The target is an HTH araC/xylS-type domain-containing protein from a Verrucomicrobiota bacterium, possibly a single domain of it.

Target sequence: MFKKATGISFIDYLSRARVEKSQTLLLNPNSRISEAAFASGFHSMTNFNRAFRRIVGRSPTQFRELLPKLRRSGRNGQ

Starting nanobody, numbered sequentially along the chain: QVQLVESGGGLVQVGGSLRLSCVVSGSFFSLLAMGWYRQAPGKRREMVADIFVLDIKDYAGSVKGRFTISRDNAKKTSYLQMNNVKPEDTGVYYCRLWDGGSYWGQGTQVTVSS

This is the structural model for those sequences.
């Protein structure tokens, strides 16, 4: 599945799975973006931001702004 | 080897409705982000609607409240429901899959006539 005609490597597969996990964690408006990145398996914010934008097409901050407003959390991007 | 095929375009009267479909085939990791974009004659291609994981959606201001993006991941299909169409909605509509980069369909023409 993950490496069929698209040529996706196992490492690229893991990166996509980690980004998907981080999107779910960002649903919590009080969580910090760095906490979501760390809990998803990233070790640097630079790599996280780059992977997230590459895979989702939006930055983590932009994506969070699209979520339903449950609490003020847009400033959690530590 | 990813292919996107749009359908449902055509002529529609002002105020009318039209539903576009995009079927994704081939090998892909996931349908994390899909979207619809359009290009009017003489203009640049612009975002119309995006849909992300958990069905989180974003719309261009010009279509918000009139258009609805949705998808059926089991059918590998995204939809754009266009209601209350206006002349400025005329253009070629392209389906987009964002899966480590952009994949585009060939486009389907929508023409709004008054």
């Amino acid at each position: 599945m993950f490496k069929k005609a698209t040529g996706i490597s196992f490492i690229d597969y893991l990166s996509r799975a980690r980004v998907e996990k981080s999107q779910t964690l960002l649903l919590n408006p009080n969580s910090r973006i760095s906490e979501a990145a760390f809990a998803s398996g990233f070790h640097s914010m630079t790599n996280f931001n780059r992977a997230f934008r590459r895979i989702v097409g939006r930055s983590p901050t932009q994506f969070r702004e699209l979520l339903p407003k449950l609490r003020r959390s847009g400033r959690n991007g530590q | 080897q990813v292919q996107l095929v749009e359908s449902g375009g055509g002529l529609v009267q002002v105020g009318g409705s039209l539903r576009l479909s995009c079927v994704v085939s081939g090998s892909f990791f996931s349908l994390l982000a899909m979207g619809w974009y359009r290009q009017a004659p003489g203009k640049r291609r612009e975002m119309v609607a995006d849909i992300f994981v958990l069905d989180i959606k974003d719309y261009a201001g010009s279509v918000k409240g009139r258009f609805t993006i949705s998808r059926d991941n089991a059918k590998k299909t995204s939809y754009l429901q266009m209601n209350n169409v206006k002349p400025e909605d005329t253009g070629v509509y392209y389906c987009r899959l964002w899966d480590g980069g952009s994949y585009w369909g060939q486009g389907t023409q929508v023409t709004v006539s008054s």

Every structure and binding effect described here is predicted by computation, not measured.

## Variant 1

Changing the binder's phenylalanine 29 to isoleucine leaves predicted binding about level with the baseline, the best design so far, which for now is the starting nanobody. Neither side chain holds a steady target contact from this CDR1 position, and Phe29 stays.

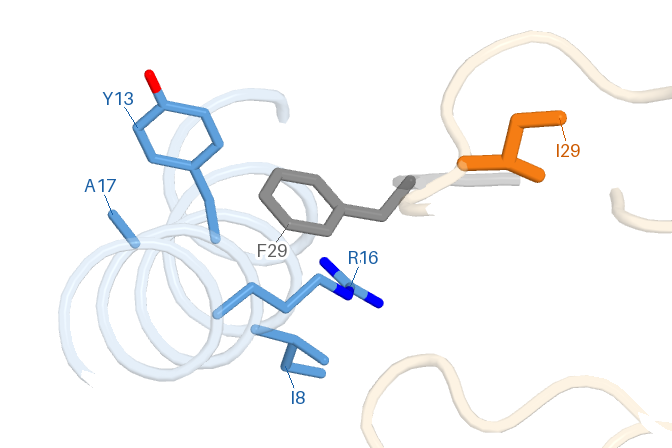
Phenylalanine 29 to isoleucine near target Ile8, Tyr13 and Arg16, with the old side chain gray, the new one orange and target residues blue. Each close-up shows one of several predicted models, with close polar atoms joined by dashes; the discussion ignores those that don't recur across predictions.

## Variant 2

Phenylalanine 52 to glutamate, in CDR2, is predicted to impair binding. The ring sits against target Val56, Arg58, Phe63 and Leu66, whereas the variant cannot be placed with confidence. Despite the nearby arginine, a charge probably suits this largely nonpolar patch poorly. Phe52 is retained.

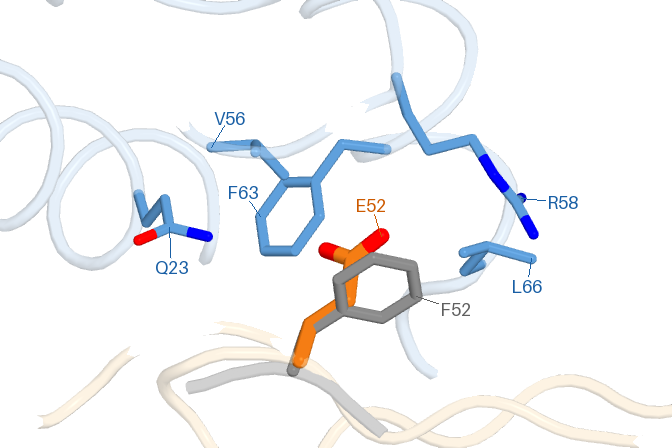
Phenylalanine 52 to glutamate, overlaid on the baseline pose, with target Val56, Arg58, Phe63 and Leu66.

## Variant 3

Serine 27 to tyrosine makes no clear difference to the prediction. The CDR1 serine only grazes target Thr6, while the larger tyrosine rests against it. That extra contact brings no evident benefit, and the baseline stands.

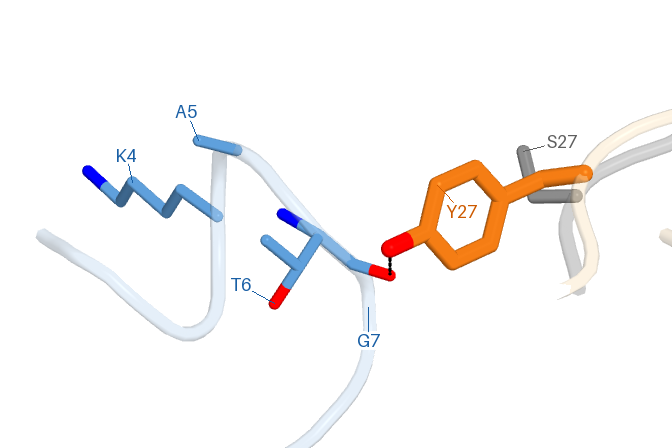
Serine 27 to tyrosine beside target Ala5, Thr6 and Gly7.

## Variant 4

With serine 27 to threonine, the prediction is again about even. The variant's pose is uncertain, so it is unclear whether the light touch on target Thr6 survives. The substitution is not kept.

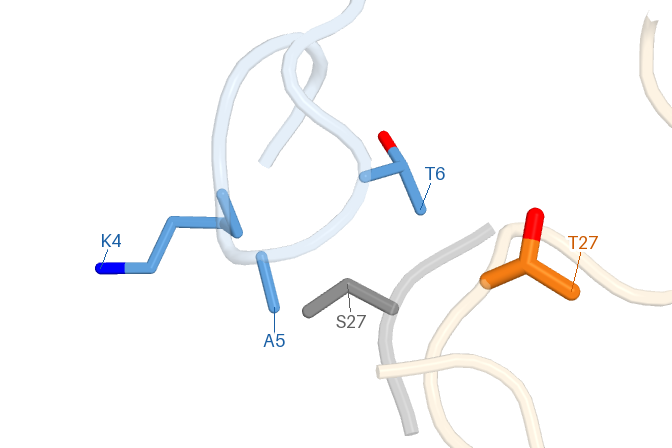
Serine 27 to threonine, overlaid on the baseline pose, near target Lys4, Ala5 and Thr6.

## Variant 5

Leucine 32 to asparagine, in CDR1, has little effect on predicted binding. Both residues merely brush target Arg16 and Ile55, which may be why a polar side chain can stand in for a nonpolar one. Leu32 remains.

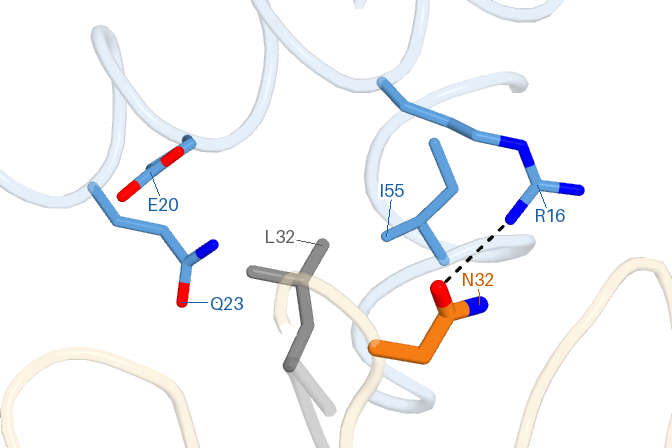
Leucine 32 to asparagine with target Arg16, Glu20 and Ile55.

## Variant 6

Serine 30 to asparagine comes out roughly tied in the prediction. Neither of these small polar residues engages the target steadily from CDR1, and the baseline is unchanged.

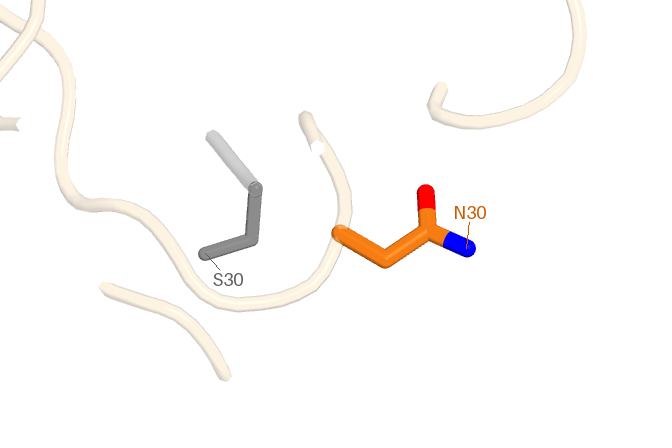
Serine 30 to asparagine, with no target residue close enough to be drawn.

## Variant 7

The variant with isoleucine 56 to aspartate comes out behind in the prediction. The CDR2 isoleucine nestles against target Phe63, Leu66 and Leu67, and with aspartate no reliable pose emerges. Those side chains offer a carboxylate no polar partner, so burying it is probably costly. Ile56 is kept.

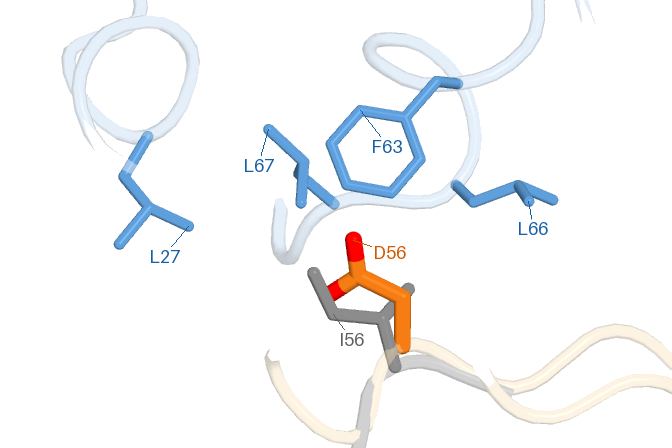
Isoleucine 56 to aspartate, overlaid on the baseline pose, with target Phe63, Leu66 and Leu67.

## Variant 8

Aspartate 99 to glutamine, in CDR3, is predicted to improve binding. The aspartate forms a salt bridge with target Arg16, while the longer, neutral glutamine lies against target Ile8.

Elsewhere, the backbones of binder Ser30 and Gly100 gain hydrogen bonds to target Arg16 and Arg54 respectively, and binder Val53 meets target Phe63. Giving up the salt bridge seems to let the loops settle into a better overall fit. This variant becomes the baseline.

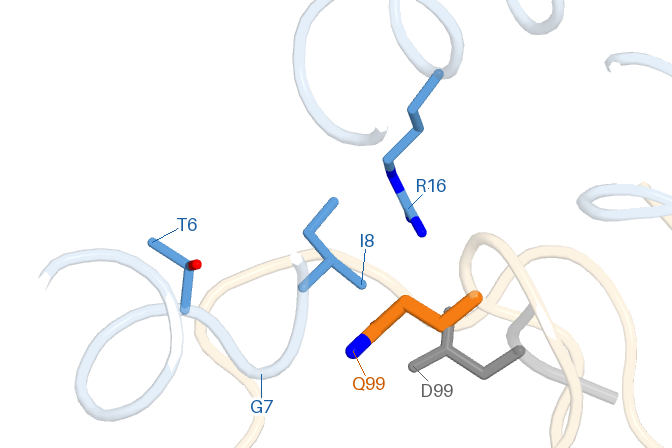
Aspartate 99 to glutamine with target Gly7, Ile8 and Arg16.

## Variant 9

Together, glycine 26 to lysine, phenylalanine 29 to isoleucine and aspartate 58 to tyrosine come out far behind in the prediction. In the baseline, binder Gly26 grazes target Thr6, and Phe29 now lies against target Ile8, Tyr13 and Arg16. Binder Asp58, in CDR2, pairs with target Arg58 and contacts Leu66.

The variant has no dependable pose. Losing that salt bridge could matter, as could shrinking a phenylalanine that is now in contact, but the effects cannot be separated. None is carried forward.

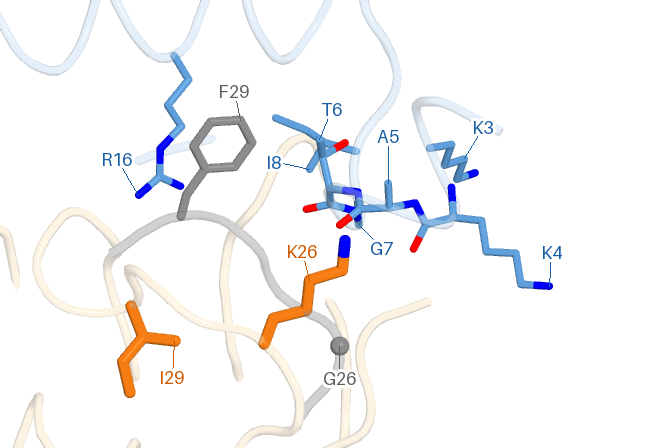
Glycine 26 to lysine and phenylalanine 29 to isoleucine, overlaid on the baseline pose, near target Thr6, Ile8 and Arg16.

## Variant 10

Serine 30 to tyrosine is predicted to impair binding severely. The serine's backbone now hydrogen-bonds to target Arg16, and the variant cannot be positioned reliably. Tyrosine has the same backbone groups, so its bulk may be what disturbs the loop. The smaller asparagine is tolerated in variant 6, though on a baseline without this bond. Ser30 stays.

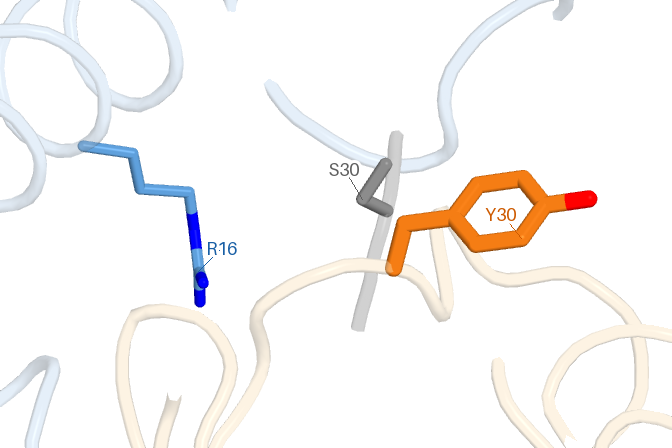
Serine 30 to tyrosine beside target Arg16.

## Variant 11

Glycine 100 to aspartate falls far behind in the prediction. The CDR3 glycine hydrogen-bonds through its backbone to target Arg54, and the variant's placement is uncertain. An acid might seem to suit the nearby arginines, but the loop may need glycine's small size or its freedom to bend. The baseline holds.

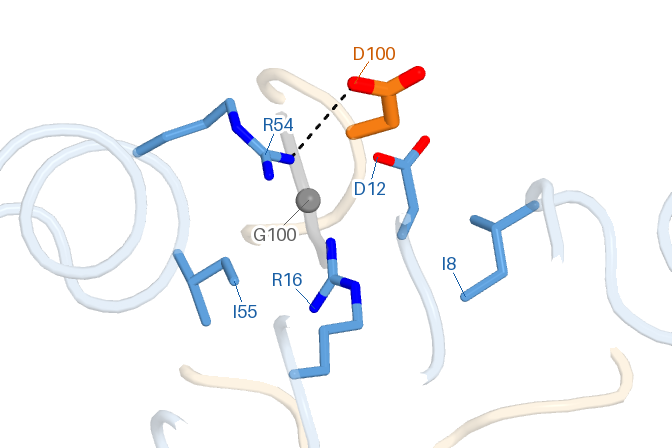
Glycine 100 to aspartate with target Asp12, Arg16, Arg54 and Ile55.

## Variant 12

Combining methionine 34 to valine, leucine 54 to tryptophan and isoleucine 56 to leucine puts the variant ahead in the prediction. Binder Leu54, in CDR2, reaches only target Leu27, whereas tryptophan spreads across Gln23, Thr24, Leu27, Phe63 and Leu67. Binder Leu56 keeps the contacts with target Phe63 and Leu67 but drops Leu66. Position 34, in CDR1, has no steady target contact either way.

A broad ring covering a mostly nonpolar surface is a plausible explanation, although no variant tests it alone. All three substitutions enter the baseline.

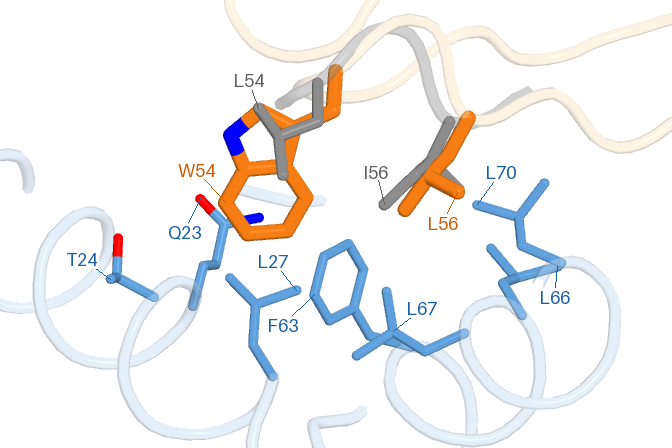
Leucine 54 to tryptophan and isoleucine 56 to leucine with target Gln23, Thr24, Leu27, Phe63 and Leu67.

## Variant 13

Phenylalanine 52 to methionine, tryptophan 98 to methionine and glycine 101 to tyrosine are jointly predicted to impair binding sharply. Met52 still meets target Val56, Arg58 and Leu66, and binder Asp58 adds packing against target Arg58.

The visible losses are in CDR3. Trp98 covers target Arg54, Ile55, Val56 and Gly57, but methionine keeps only Ile55 and Gly57. Gly101 shares a backbone-to-backbone hydrogen bond with target Arg54, while tyrosine makes no steady contact. A loosened CDR3 may explain the result, with each substitution's share unknown. The baseline stands.

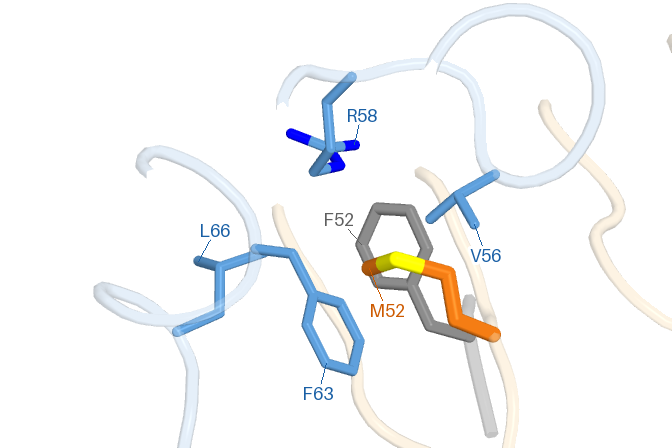
Phenylalanine 52 to methionine with target Val56, Arg58, Phe63 and Leu66.

## Variant 14

Alanine 33 to serine, in CDR1, comes out ahead in the prediction. Alanine simply rests against target Val56, while serine hydrogen-bonds to that residue's backbone. The hydroxyl appears to supply a polar partner with very little added bulk. Ser33 joins the baseline.

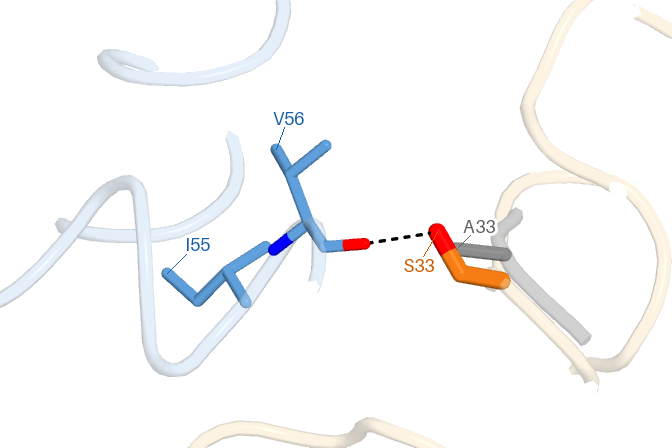
Alanine 33 to serine beside target Ile55 and Val56.

## Variant 15

Changing phenylalanine 28, aspartate 50 and phenylalanine 52 each to tyrosine leaves the variant well behind in the prediction. In the baseline, binder Phe28 skims target Thr6, Asp50 forms a salt bridge from CDR2 to target Arg58, and Phe52 lies against target Val56, Arg58 and Leu66.

No trustworthy pose is found for the variant. A lost charge pair and crowding around target Arg58 are possible causes, though neither is isolated. All three are dropped.

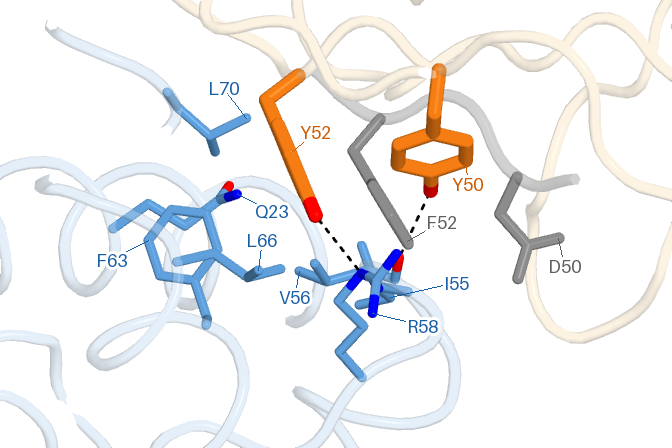
Aspartate 50 and phenylalanine 52 to tyrosine, with target Val56, Arg58, Phe63 and Leu66.

## Variant 16

Serine 33 to methionine is predicted to impair binding greatly. The hydrogen bond to the target's Val56 backbone disappears, and methionine only brushes target Arg16. Binder Gly101 also loses its bond to target Arg54. New contacts from binder Phe28 to target Tyr13, and from Phe29 to Ile8 and Tyr13, do not compensate.

Since alanine also fits here, methionine's size probably matters as well as its lack of a hydroxyl. Ser33 is retained.

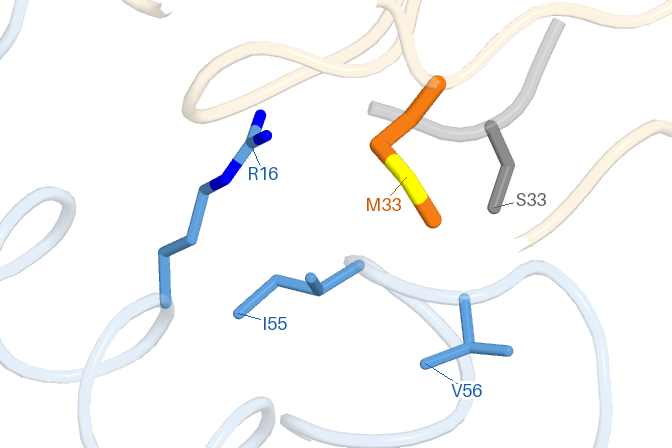
Serine 33 to methionine with target Arg16, Ile55 and Val56.

## Variant 17

For lysine 57 to proline, in CDR2, predicted binding is essentially unchanged. A marginal touch on target Leu66 gives way to one on Lys69. Binder Phe29 gains contact with target Ile8, Tyr13 and Arg16, while binder Leu56 loses target Leu67. These shifts may offset each other, and Lys57 stays.

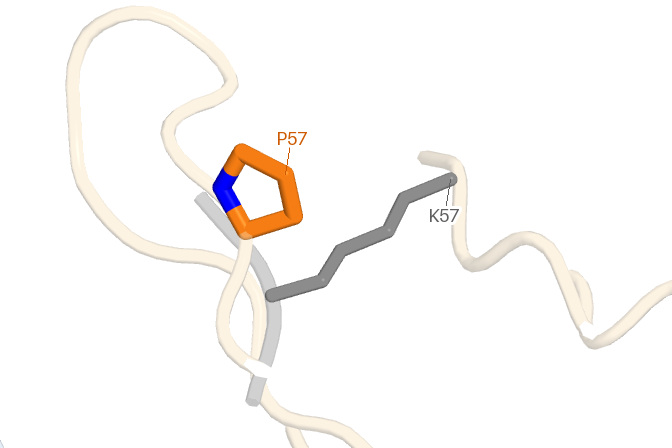
Lysine 57 to proline, with no target residue near enough to be shown.

## Variant 18

Leucine 31 to arginine, phenylalanine 52 to valine and tryptophan 54 to threonine together come out far behind in the prediction. Binder Leu31, in CDR1, has only glancing contact with target Arg16 and Glu20, but the two CDR2 rings cover much of the surface from target Gln23 and Leu27 across to Val56 and Leu66.

The variant's pose is unresolved. Short side chains probably cannot fill the space the rings leave, though the arginine may also contribute. None is adopted.

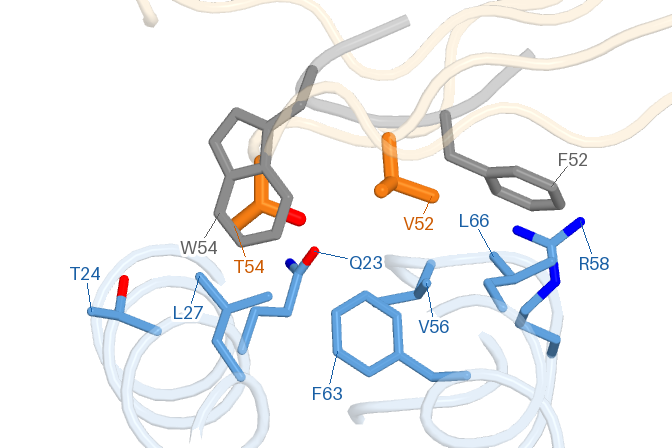
Phenylalanine 52 to valine and tryptophan 54 to threonine with target Gln23, Leu27, Val56, Phe63 and Leu66.

## The resulting design

The best design is variant 14, which comes out far ahead of the starting nanobody in the prediction and has a confidently modelled interface. It carries alanine 33 to serine, methionine 34 to valine, leucine 54 to tryptophan, isoleucine 56 to leucine and aspartate 99 to glutamine.

Final sequence: QVQLVESGGGLVQVGGSLRLSCVVSGSFFSLLSVGWYRQAPGKRREMVADIFVWDLKDYAGSVKGRFTISRDNAKKTSYLQMNNVKPEDTGVYYCRLWQGGSYWGQGTQVTVSS

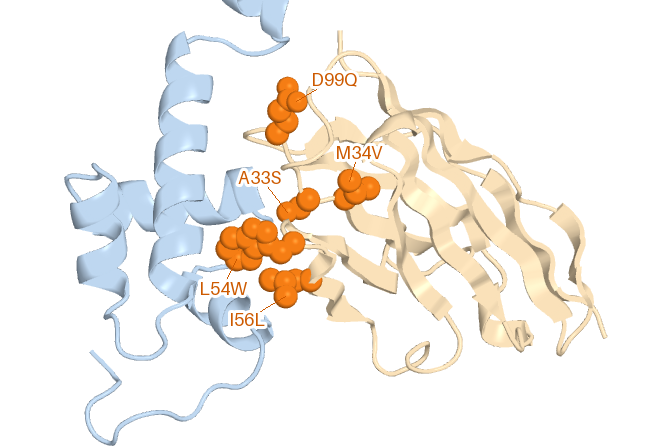
The whole final complex, with the target pale blue, the binder pale orange and side chains that differ from the start as orange spheres.

## What this target wants

The predictions favor nonpolar CDR2 side chains over the target's Leu27, Val56, Phe63, Leu66 and Leu67. That means phenylalanine at binder position 52, valine at 53, a broad ring such as tryptophan at 54, and leucine or isoleucine at 56. Beside them, binder Asp50 and Asp58 both pair with target Arg58. Support for Trp54 and these aspartates comes only from contacts and combined substitutions, and Val53 is never varied.

In CDR1, the predictions favor a small hydrogen-bonding residue at 33, facing the target's Val56 backbone. In CDR3, they favor glutamine over aspartate at 99, where it finally lies against target Ile8 and hydrogen-bonds to the Gly7 backbone. The best design also keeps Trp98 against target Gly57, and glycines at 100 and 101, whose backbones bond to target Arg54.

The predictions argue against acids at binder positions 52, 56 and 100, and against bulky side chains at 30 and 33. The substitutions tried at the lightly engaged positions 27, 32 and 57 make little predicted difference.